User: The target is a phage tail assembly protein, possibly just one domain of it: MTEHSSKRWEGLSITGELQMGVYYSGLRHKTFTLRVPVAGDLVAAQELHPGAPFQMIMLEVYRRQLLSLGEIPTEAITTELLLGDLTESDLAIIADADAELEKKLAPPSAATPTGDESNTPSSATATG

The starting design is an antibody Fv: VH: QVQLVQSGAEVKKPGSSVKVSCKASGYSSLWYAFSWVRQAPGQGLEYLGYILPFIDLTNYNDKFKGRVTITADKSTSTAYMELSSLRSEDTAVYYCARGRLNYGQTPIAVWGQGTMVTVSS VL: DVVMTQSPLSLPVTLGQPASISCRSSQSLQRNERNTLLYWFQQRPGQSPRRLIYKASKRDSGVPDRFSGSGSGTDFTLKISRVEAEDVGVYYCMQSIQEPFTFGQGTKLEIK

Structure prediction before any mutation:
Amino acid sequence: MTEHSSKRWEGLSITGELQMGVYYSGLRHKTFTLRVPVAGDLVAAQELHPGAPFQMIMLEVYRRQLLSLGEIPTEAITTELLLGDLTESDLAIIADADAELEKKLAPPSAATPTGDESNTPSSATATG
Amino acid sequence: QVQLVQSGAEVKKPGSSVKVSCKASGYSSLWYAFSWVRQAPGQGLEYLGYILPFIDLTNYNDKFKGRVTITADKSTSTAYMELSSLRSEDTAVYYCARGRLNYGQTPIAVWGQGTMVTVSS
Amino acid sequence: DVVMTQSPLSLPVTLGQPASISCRSSQSLQRNERNTLLYWFQQRPGQSPRRLIYKASKRDSGVPDRFSGSGSGTDFTLKISRVEAEDVGVYYCMQSIQEPFTFGQGTKLEIK
């Protein structure tokens, strides 16, 4: 969204579209950009929600990863807003985007043995 | 391209404990959980529990509560499962597995090679 | 605990013919329309399990398209359109809707 934010996270983010979206100022906002999570995201979420259920911690980390959600001002993208409007389907879309971003950024395995003819490779889709 | 490598086979006496390790290679995420599953000879799969290392969240199958302890070392990307007060019926292959959590659920995506634990007098 | 029941438990199949494995759960595995928390694993003789299908119907990368998963709610099916020799092994369904995660009993597929 902002030029500065976009440059910092260039190549370290992914875009997607929610199914239902989040209502804000008369519109439902569906298009999002999600950056890679960093260590500070987890620390901040735990500090903000001490003793909170895992789902709250996860949602707070996703909130911090959201660079944009439609035209909603960044400071208005709060955990309270998301708790009020994100459906389970939309949460799953964000979670899938996070997993896809991880795959996109994972280093290739250079140490994988070659020449094994015994079986089909197990879990070929289960990349890190 | 995650690989899970487990520690070697163990032979134990009844009443003792065993600790199996599982080291993950490749990129890690905040949401990856290590699960432990066992398979007795000729039997099906039985879930023991999981750990989500980055928030130190554990969950155990009540069948094993009190005997199983699952821990992790984030710096080495290694999970551990310790089973105490071993009985002959604990003889099994112990697998670690890894997957992402989705709202309190942990899909199992990648499996380790298994560790045979034999408990005999 | 969610009980997972597979049938049949033993499945002899002629090479090249289709195979079908049923899995039923004691409660719905639907999180929502997009997320059905049902998985299929294949365990070849002497090997670790590997995931074939997640979210009831999505194939893992590298899994041949002769494998397909279907179903919703409490009733699920894994189909192999043309069984090959390498498909011999035990197939397990698993749920992740409720902890502890539980598996079906397994279905042993053999070439007759």

How does it sit on the target?

Model: Every structure and binding outcome here is computed rather than measured. Numbering is sequential along each chain; binder residues carry HC or LC, for heavy or light chain, and unprefixed residues are the target's.

HC L30 rests on P37 and L42, HC W31 on target F54, M58 and V61, and HC Y103 on Q55, M58 and L91. HC L52, HC I55 and HC L57 gather around target F54. Along an acidic helix, HC R100 forms salt bridges with D98 and E102, HC Y32 hydrogen-bonds to E102, and LC K55 pairs with D96.

User: HC L52->M + LC R34->I: good idea or bad idea for binding?

Model: Good idea; predicted affinity rises, and this becomes the working design. HC M52 lies against target F54, as the leucine does. In CDR-L1, the arginine's packing against I93 gives way to light isoleucine contacts with Q19, S89, A92 and I93, and the binder shifts. These contacts don't explain the gain, and neither replacement can take sole credit.

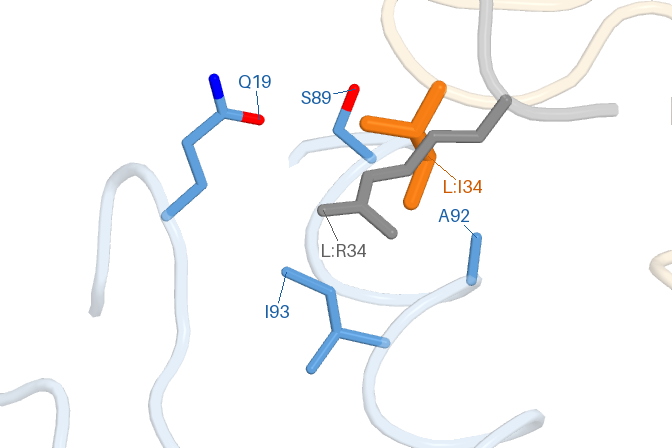
LC R34->I near Q19, S89, A92 and I93, with the old side chain gray, the new one orange and target residues blue. Dashes in these pictures mark polar contacts in a single prediction; the text follows the consensus of the predictions, so the two can differ.

User: Would the HC M52->L + LC R31->K variant bind more weakly than the working design, or more strongly?

Model: Probably neither; the predictions are roughly equal, so the working design stands. Leucine still meets target F54, and lysine preserves the arginine's salt bridge with E88. Both replacements conserve the local chemistry, which may be why they are tolerated.

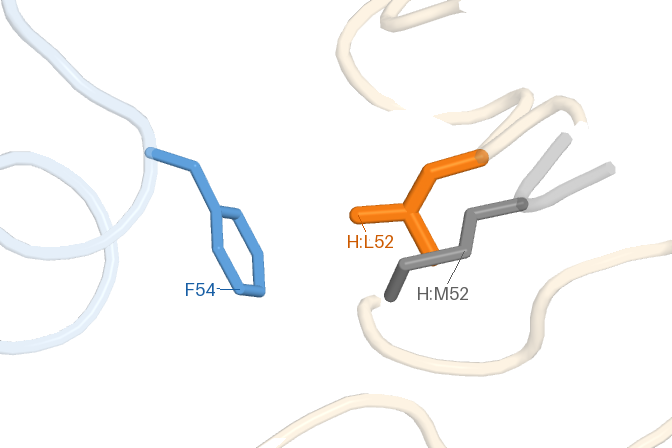
HC M52->L beside target F54.

User: If HC W31->F were made, would binding suffer?

Model: Yes, predicted binding suffers, and tryptophan stays. Phenylalanine at this CDR-H1 position keeps target F54, M58 and V61 and adds Y62, but the pose moves and LC R31 loses its salt bridge with E88. The larger indole may seat the binder better.

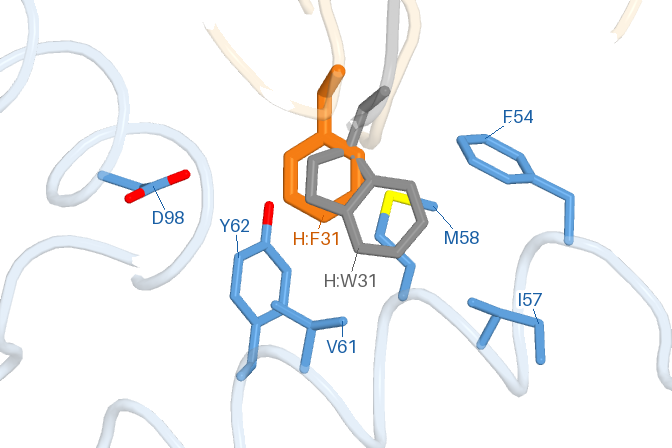
HC W31->F among target F54, M58, V61 and Y62.

User: Can you tell me whether LC E33->Y + LC K55->N damages the interface?

Model: No, binding is expected to hold, though the pair isn't adopted. Tyrosine keeps the glutamate's hydrogen bond to Q19 and adds packing with Q19 and S89, while asparagine in CDR-L2 gives up the D96 salt bridge. Gain and loss may cancel, or both may matter little.

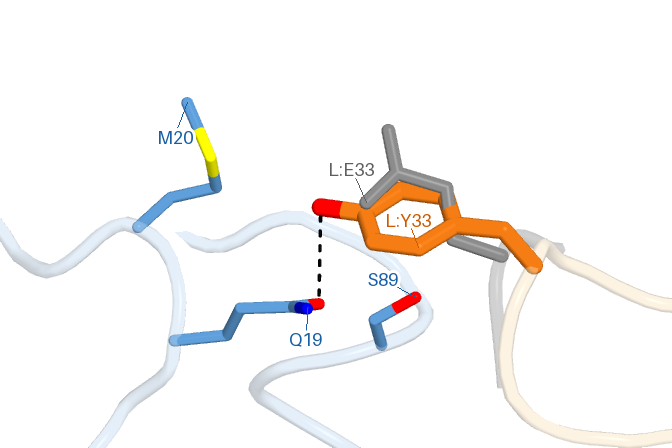
LC E33->Y near Q19, M20 and S89.

User: Is HC F54->V a good idea or a bad one?

Model: Neither, really; modelled binding holds steady, and phenylalanine remains. In CDR-H2 its ring only grazes L42 and Q46, whereas valine settles against L42. Elsewhere, contacts are traded: HC S29 gains a backbone hydrogen bond to E102, while HC Y32 loses its bond there and HC L30 leaves L42.

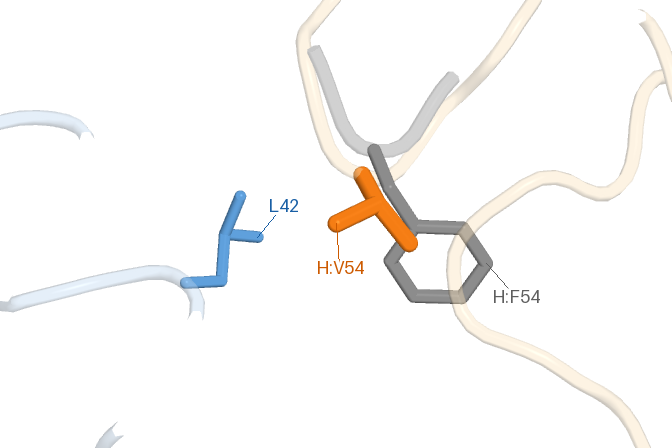
HC F54->V beside L42.

User: Would HC N102->D + HC G104->L bind more weakly or more strongly?

Model: About equally, by prediction, so the pair is set aside. In CDR-H3, the asparagine just brushes A95, while aspartate rests against M58 and A95. Leucine reaches A92, A95 and D96, where glycine has no lasting contact. The extra packing brings no evident benefit.

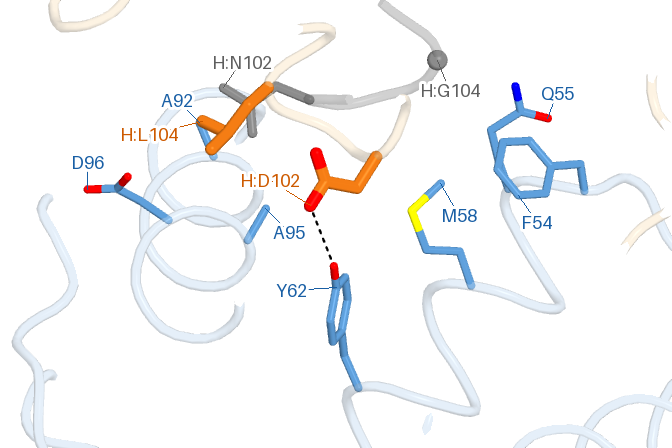
HC N102->D + HC G104->L near M58, A92, A95 and D96.

User: Would binding suffer with HC M52->F?

Model: Yes, computed binding weakens, so methionine stays. Either side chain contacts target F54, and the shifted loop even gains packing with L42 and Q46. The contacts don't account for the drop, though a rigid ring may fit here less comfortably than methionine or leucine.

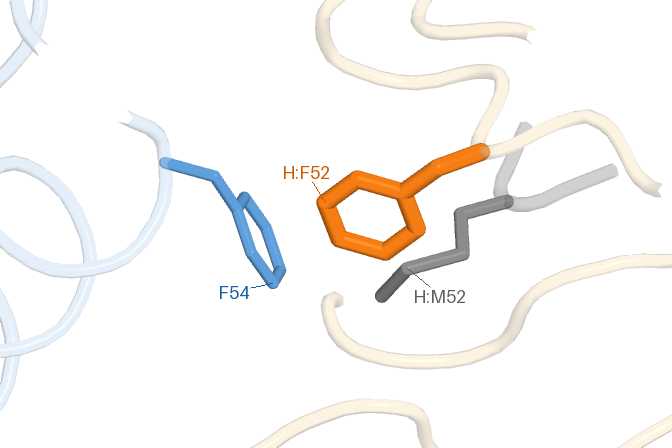
HC M52->F beside target F54.

User: Does LC E33->S damage the interface?

Model: No, predicted binding holds, and the working design is unchanged. Serine hydrogen-bonds to Q19, as glutamate does, and adds side-chain and backbone bonds to S89. Such bonds replace ones to water, so their net value may be small.

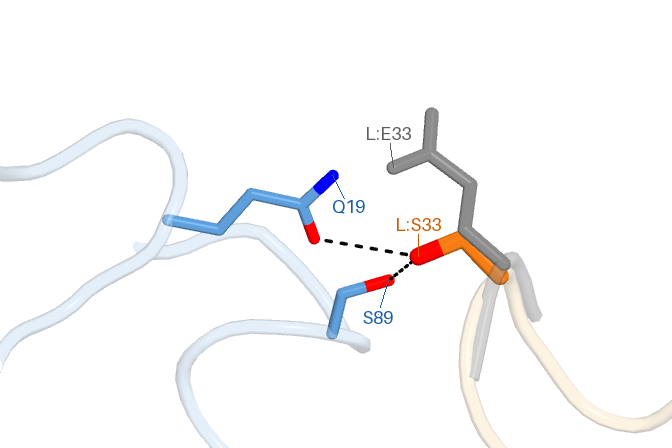
LC E33->S with Q19 and S89.

User: LC N32->T: good or bad for binding?

Model: Neither; expected affinity is about the same, and threonine isn't kept. Both small polar residues lie against E88 and S89. LC I34 gains packing with I93, to no clear effect.

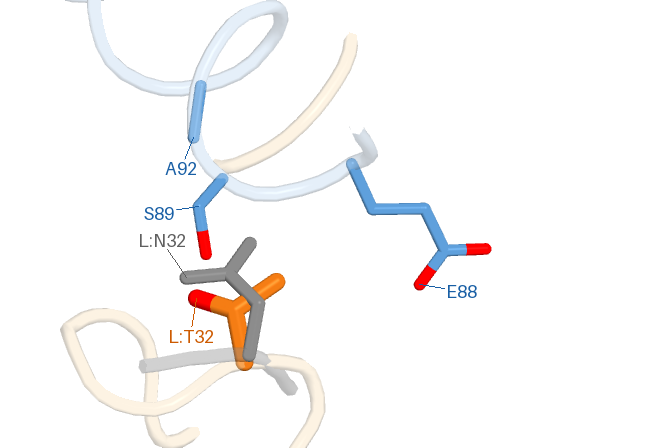
LC N32->T near E88, S89 and A92.

User: Would HC L30->F + LC N32->A be weaker than the working design, or stronger?

Model: Stronger, the prediction says, and both replacements join the working design. Leucine at this stage contacts only L42, whereas phenylalanine spreads across P37, V38, A39, L42 and V61. Alanine keeps the asparagine's contact with E88 but lets go of S89, and HC F54 closes onto L42. Fuller coverage of a hydrophobic patch is a plausible cause, although the two replacements aren't tested separately.

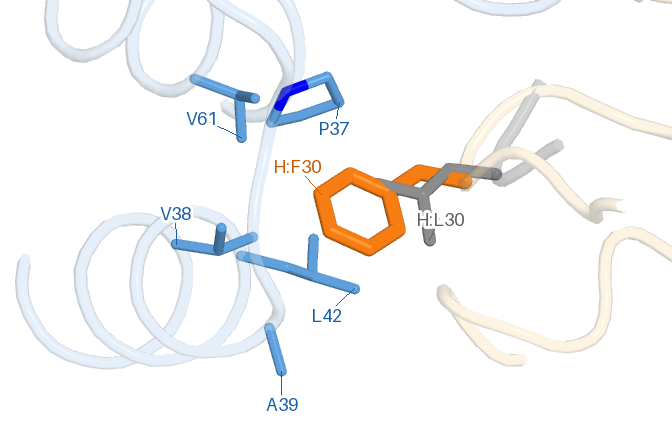
HC L30->F among P37, V38, A39, L42 and V61.

User: If HC W31->F were made on this new background, would binding suffer?

Model: Yes, modelled binding falls again, and tryptophan is retained. Phenylalanine keeps M58 and V61 but leaves target F54 for P37 and L42. Meanwhile HC F30 loses P37 and V61, and HC I55 loses target F54. Two losses on different backgrounds suggest that this site needs the tryptophan's size and shape.

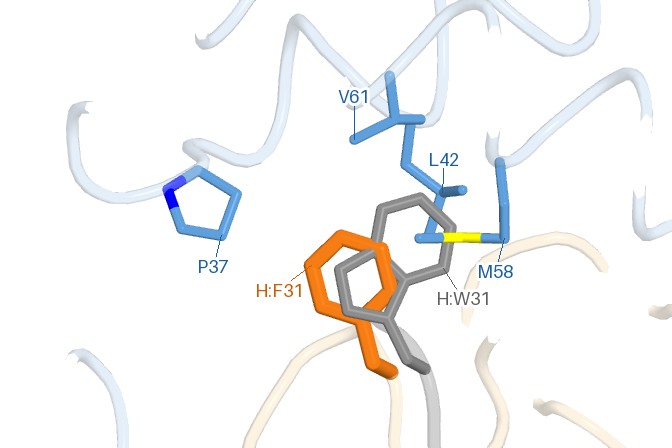
HC W31->F near P37, L42, M58 and V61, with the old binder laid onto the new pose.

User: Can you say whether HC Q105->F harms the interface?

Model: No, binding is predicted to hold; glutamine stays. This CDR-H3 position exchanges a hydrogen bond to D96 for ring packing along A95, D96 and A99, apparently an even trade.

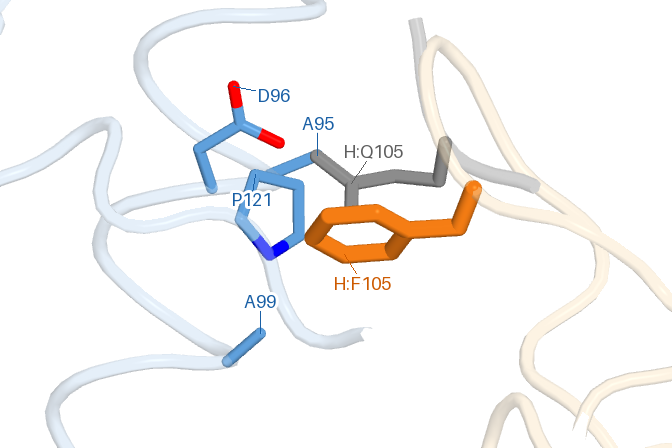
HC Q105->F near A95, D96 and A99.

User: HC N102->D by itself: good idea or bad?

Model: Good idea; computed affinity rises, and aspartate enters the working design. Here the asparagine contacts M58 and hydrogen-bonds to Y62, while aspartate sits against A95. HC W31 now packs against Y62 and hydrogen-bonds to it, and HC Y103 bonds to the backbone of Q55, although it leaves A92 and HC Q105 loses its bond to D96. The benefit may come from these rearranged neighbours. The earlier design with this aspartate has a different background and also carries HC L104, either of which could hide a gain.

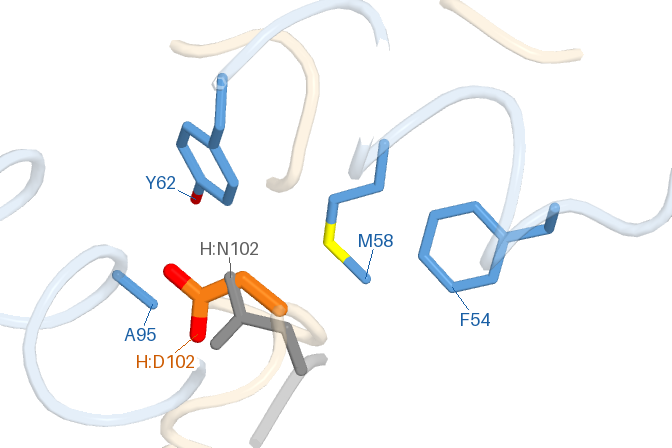
HC N102->D among target F54, M58, Y62 and A95.

User: Would the HC F54->G + HC R100->K variant bind more weakly or more strongly?

Model: Far more weakly, by prediction, so both are dropped. Glycine retains only a trace of the ring's contact with L42. Lysine in CDR-H3 keeps the E102 salt bridge but loses the arginine's bridge to D98 and its packing with A99. HC W31 also stops packing against Y62. Arginine's broad charged group may span two acids better, and glycine may loosen CDR-H2, but the blame can't be divided.

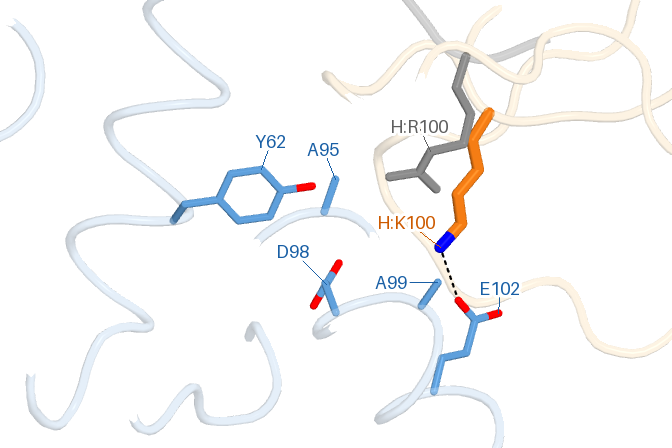
HC R100->K near D98, A99 and E102.

User: If HC G104->Q were made, would binding suffer?

Model: Yes, expected binding declines, and glycine stays. Glycine skims A92, A95 and D96, while glutamine presses against the last two. As the pose shifts, HC W31 loses its hydrogen bond to Y62, and HC Y103 loses both its packing with L59 and its bond to that residue's backbone. Bulk here may displace the loop, which could also fit leucine offsetting the aspartate in the earlier pair.

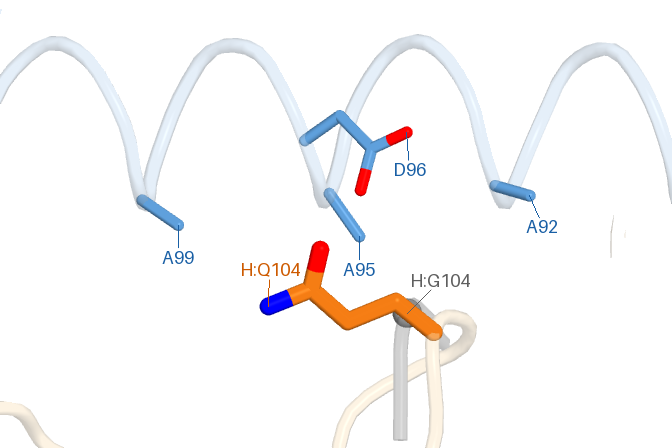
HC G104->Q near A92, A95, D96 and A99.

User: Could you tell me whether HC A109->K + LC A32->S damages the interface?

Model: No, modelled binding holds, and neither is carried forward. HC position 109 makes no stable target contact with either side chain. Serine turns the alanine's faint contacts into packing with E88 and a hydrogen bond to S89, with no apparent reward.

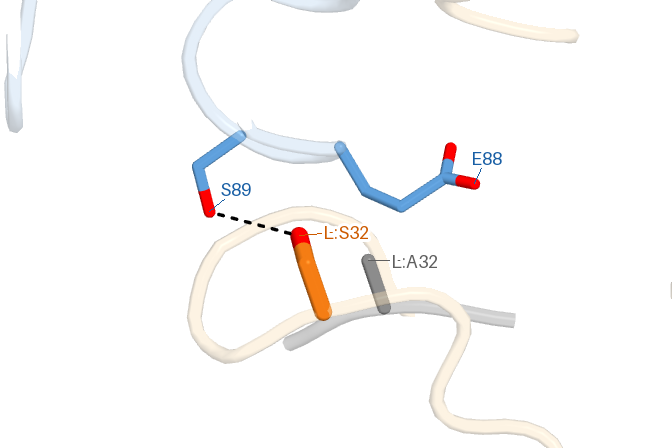
LC A32->S with E88 and S89.

User: Which design is best overall?

Model: The one carrying HC L30->F + HC L52->M + HC N102->D + LC N32->A + LC R34->I. It is predicted to bind far better than the start, with a confidently modelled interface.

Its sequence is: VH: QVQLVQSGAEVKKPGSSVKVSCKASGYSSFWYAFSWVRQAPGQGLEYLGYIMPFIDLTNYNDKFKGRVTITADKSTSTAYMELSSLRSEDTAVYYCARGRLDYGQTPIAVWGQGTMVTVSS VL: DVVMTQSPLSLPVTLGQPASISCRSSQSLQRAEINTLLYWFQQRPGQSPRRLIYKASKRDSGVPDRFSGSGSGTDFTLKISRVEAEDVGVYYCMQSIQEPFTFGQGTKLEIK

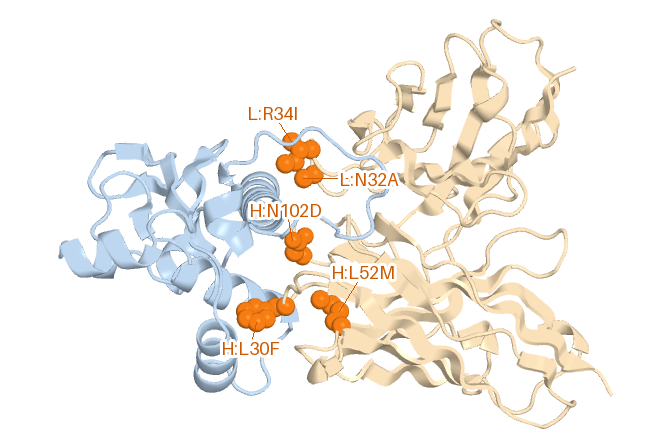
The whole final complex, with the target pale blue, the binder pale orange and side chains that differ from the start as orange spheres.

User: What does this target want from a binder?

Model: The predictions favor large aromatics on its hydrophobic face. HC W31 covers target F54, M58, V61 and Y62, and HC F30, introduced alongside LC A32, covers P37, A39, L42 and V61. HC Y103, never varied, adds packing and hydrogen bonds to the backbone of Q55 and L59. Around target F54, they favor a flexible hydrophobic residue at HC 52, methionine or probably leucine, beside HC I55 and HC L57.

Along the acidic helix, they favor HC R100 bridging D98 and E102, aspartate at HC 102 and glycine at HC 104. The light-chain contacts look more tolerant, and extra hydrogen bonds to S89 bring no predicted gain.

They argue against phenylalanine at HC 31 or HC 52, glutamine at HC 104 and, most strongly, giving up the HC F54 ring and the HC R100 arginine together.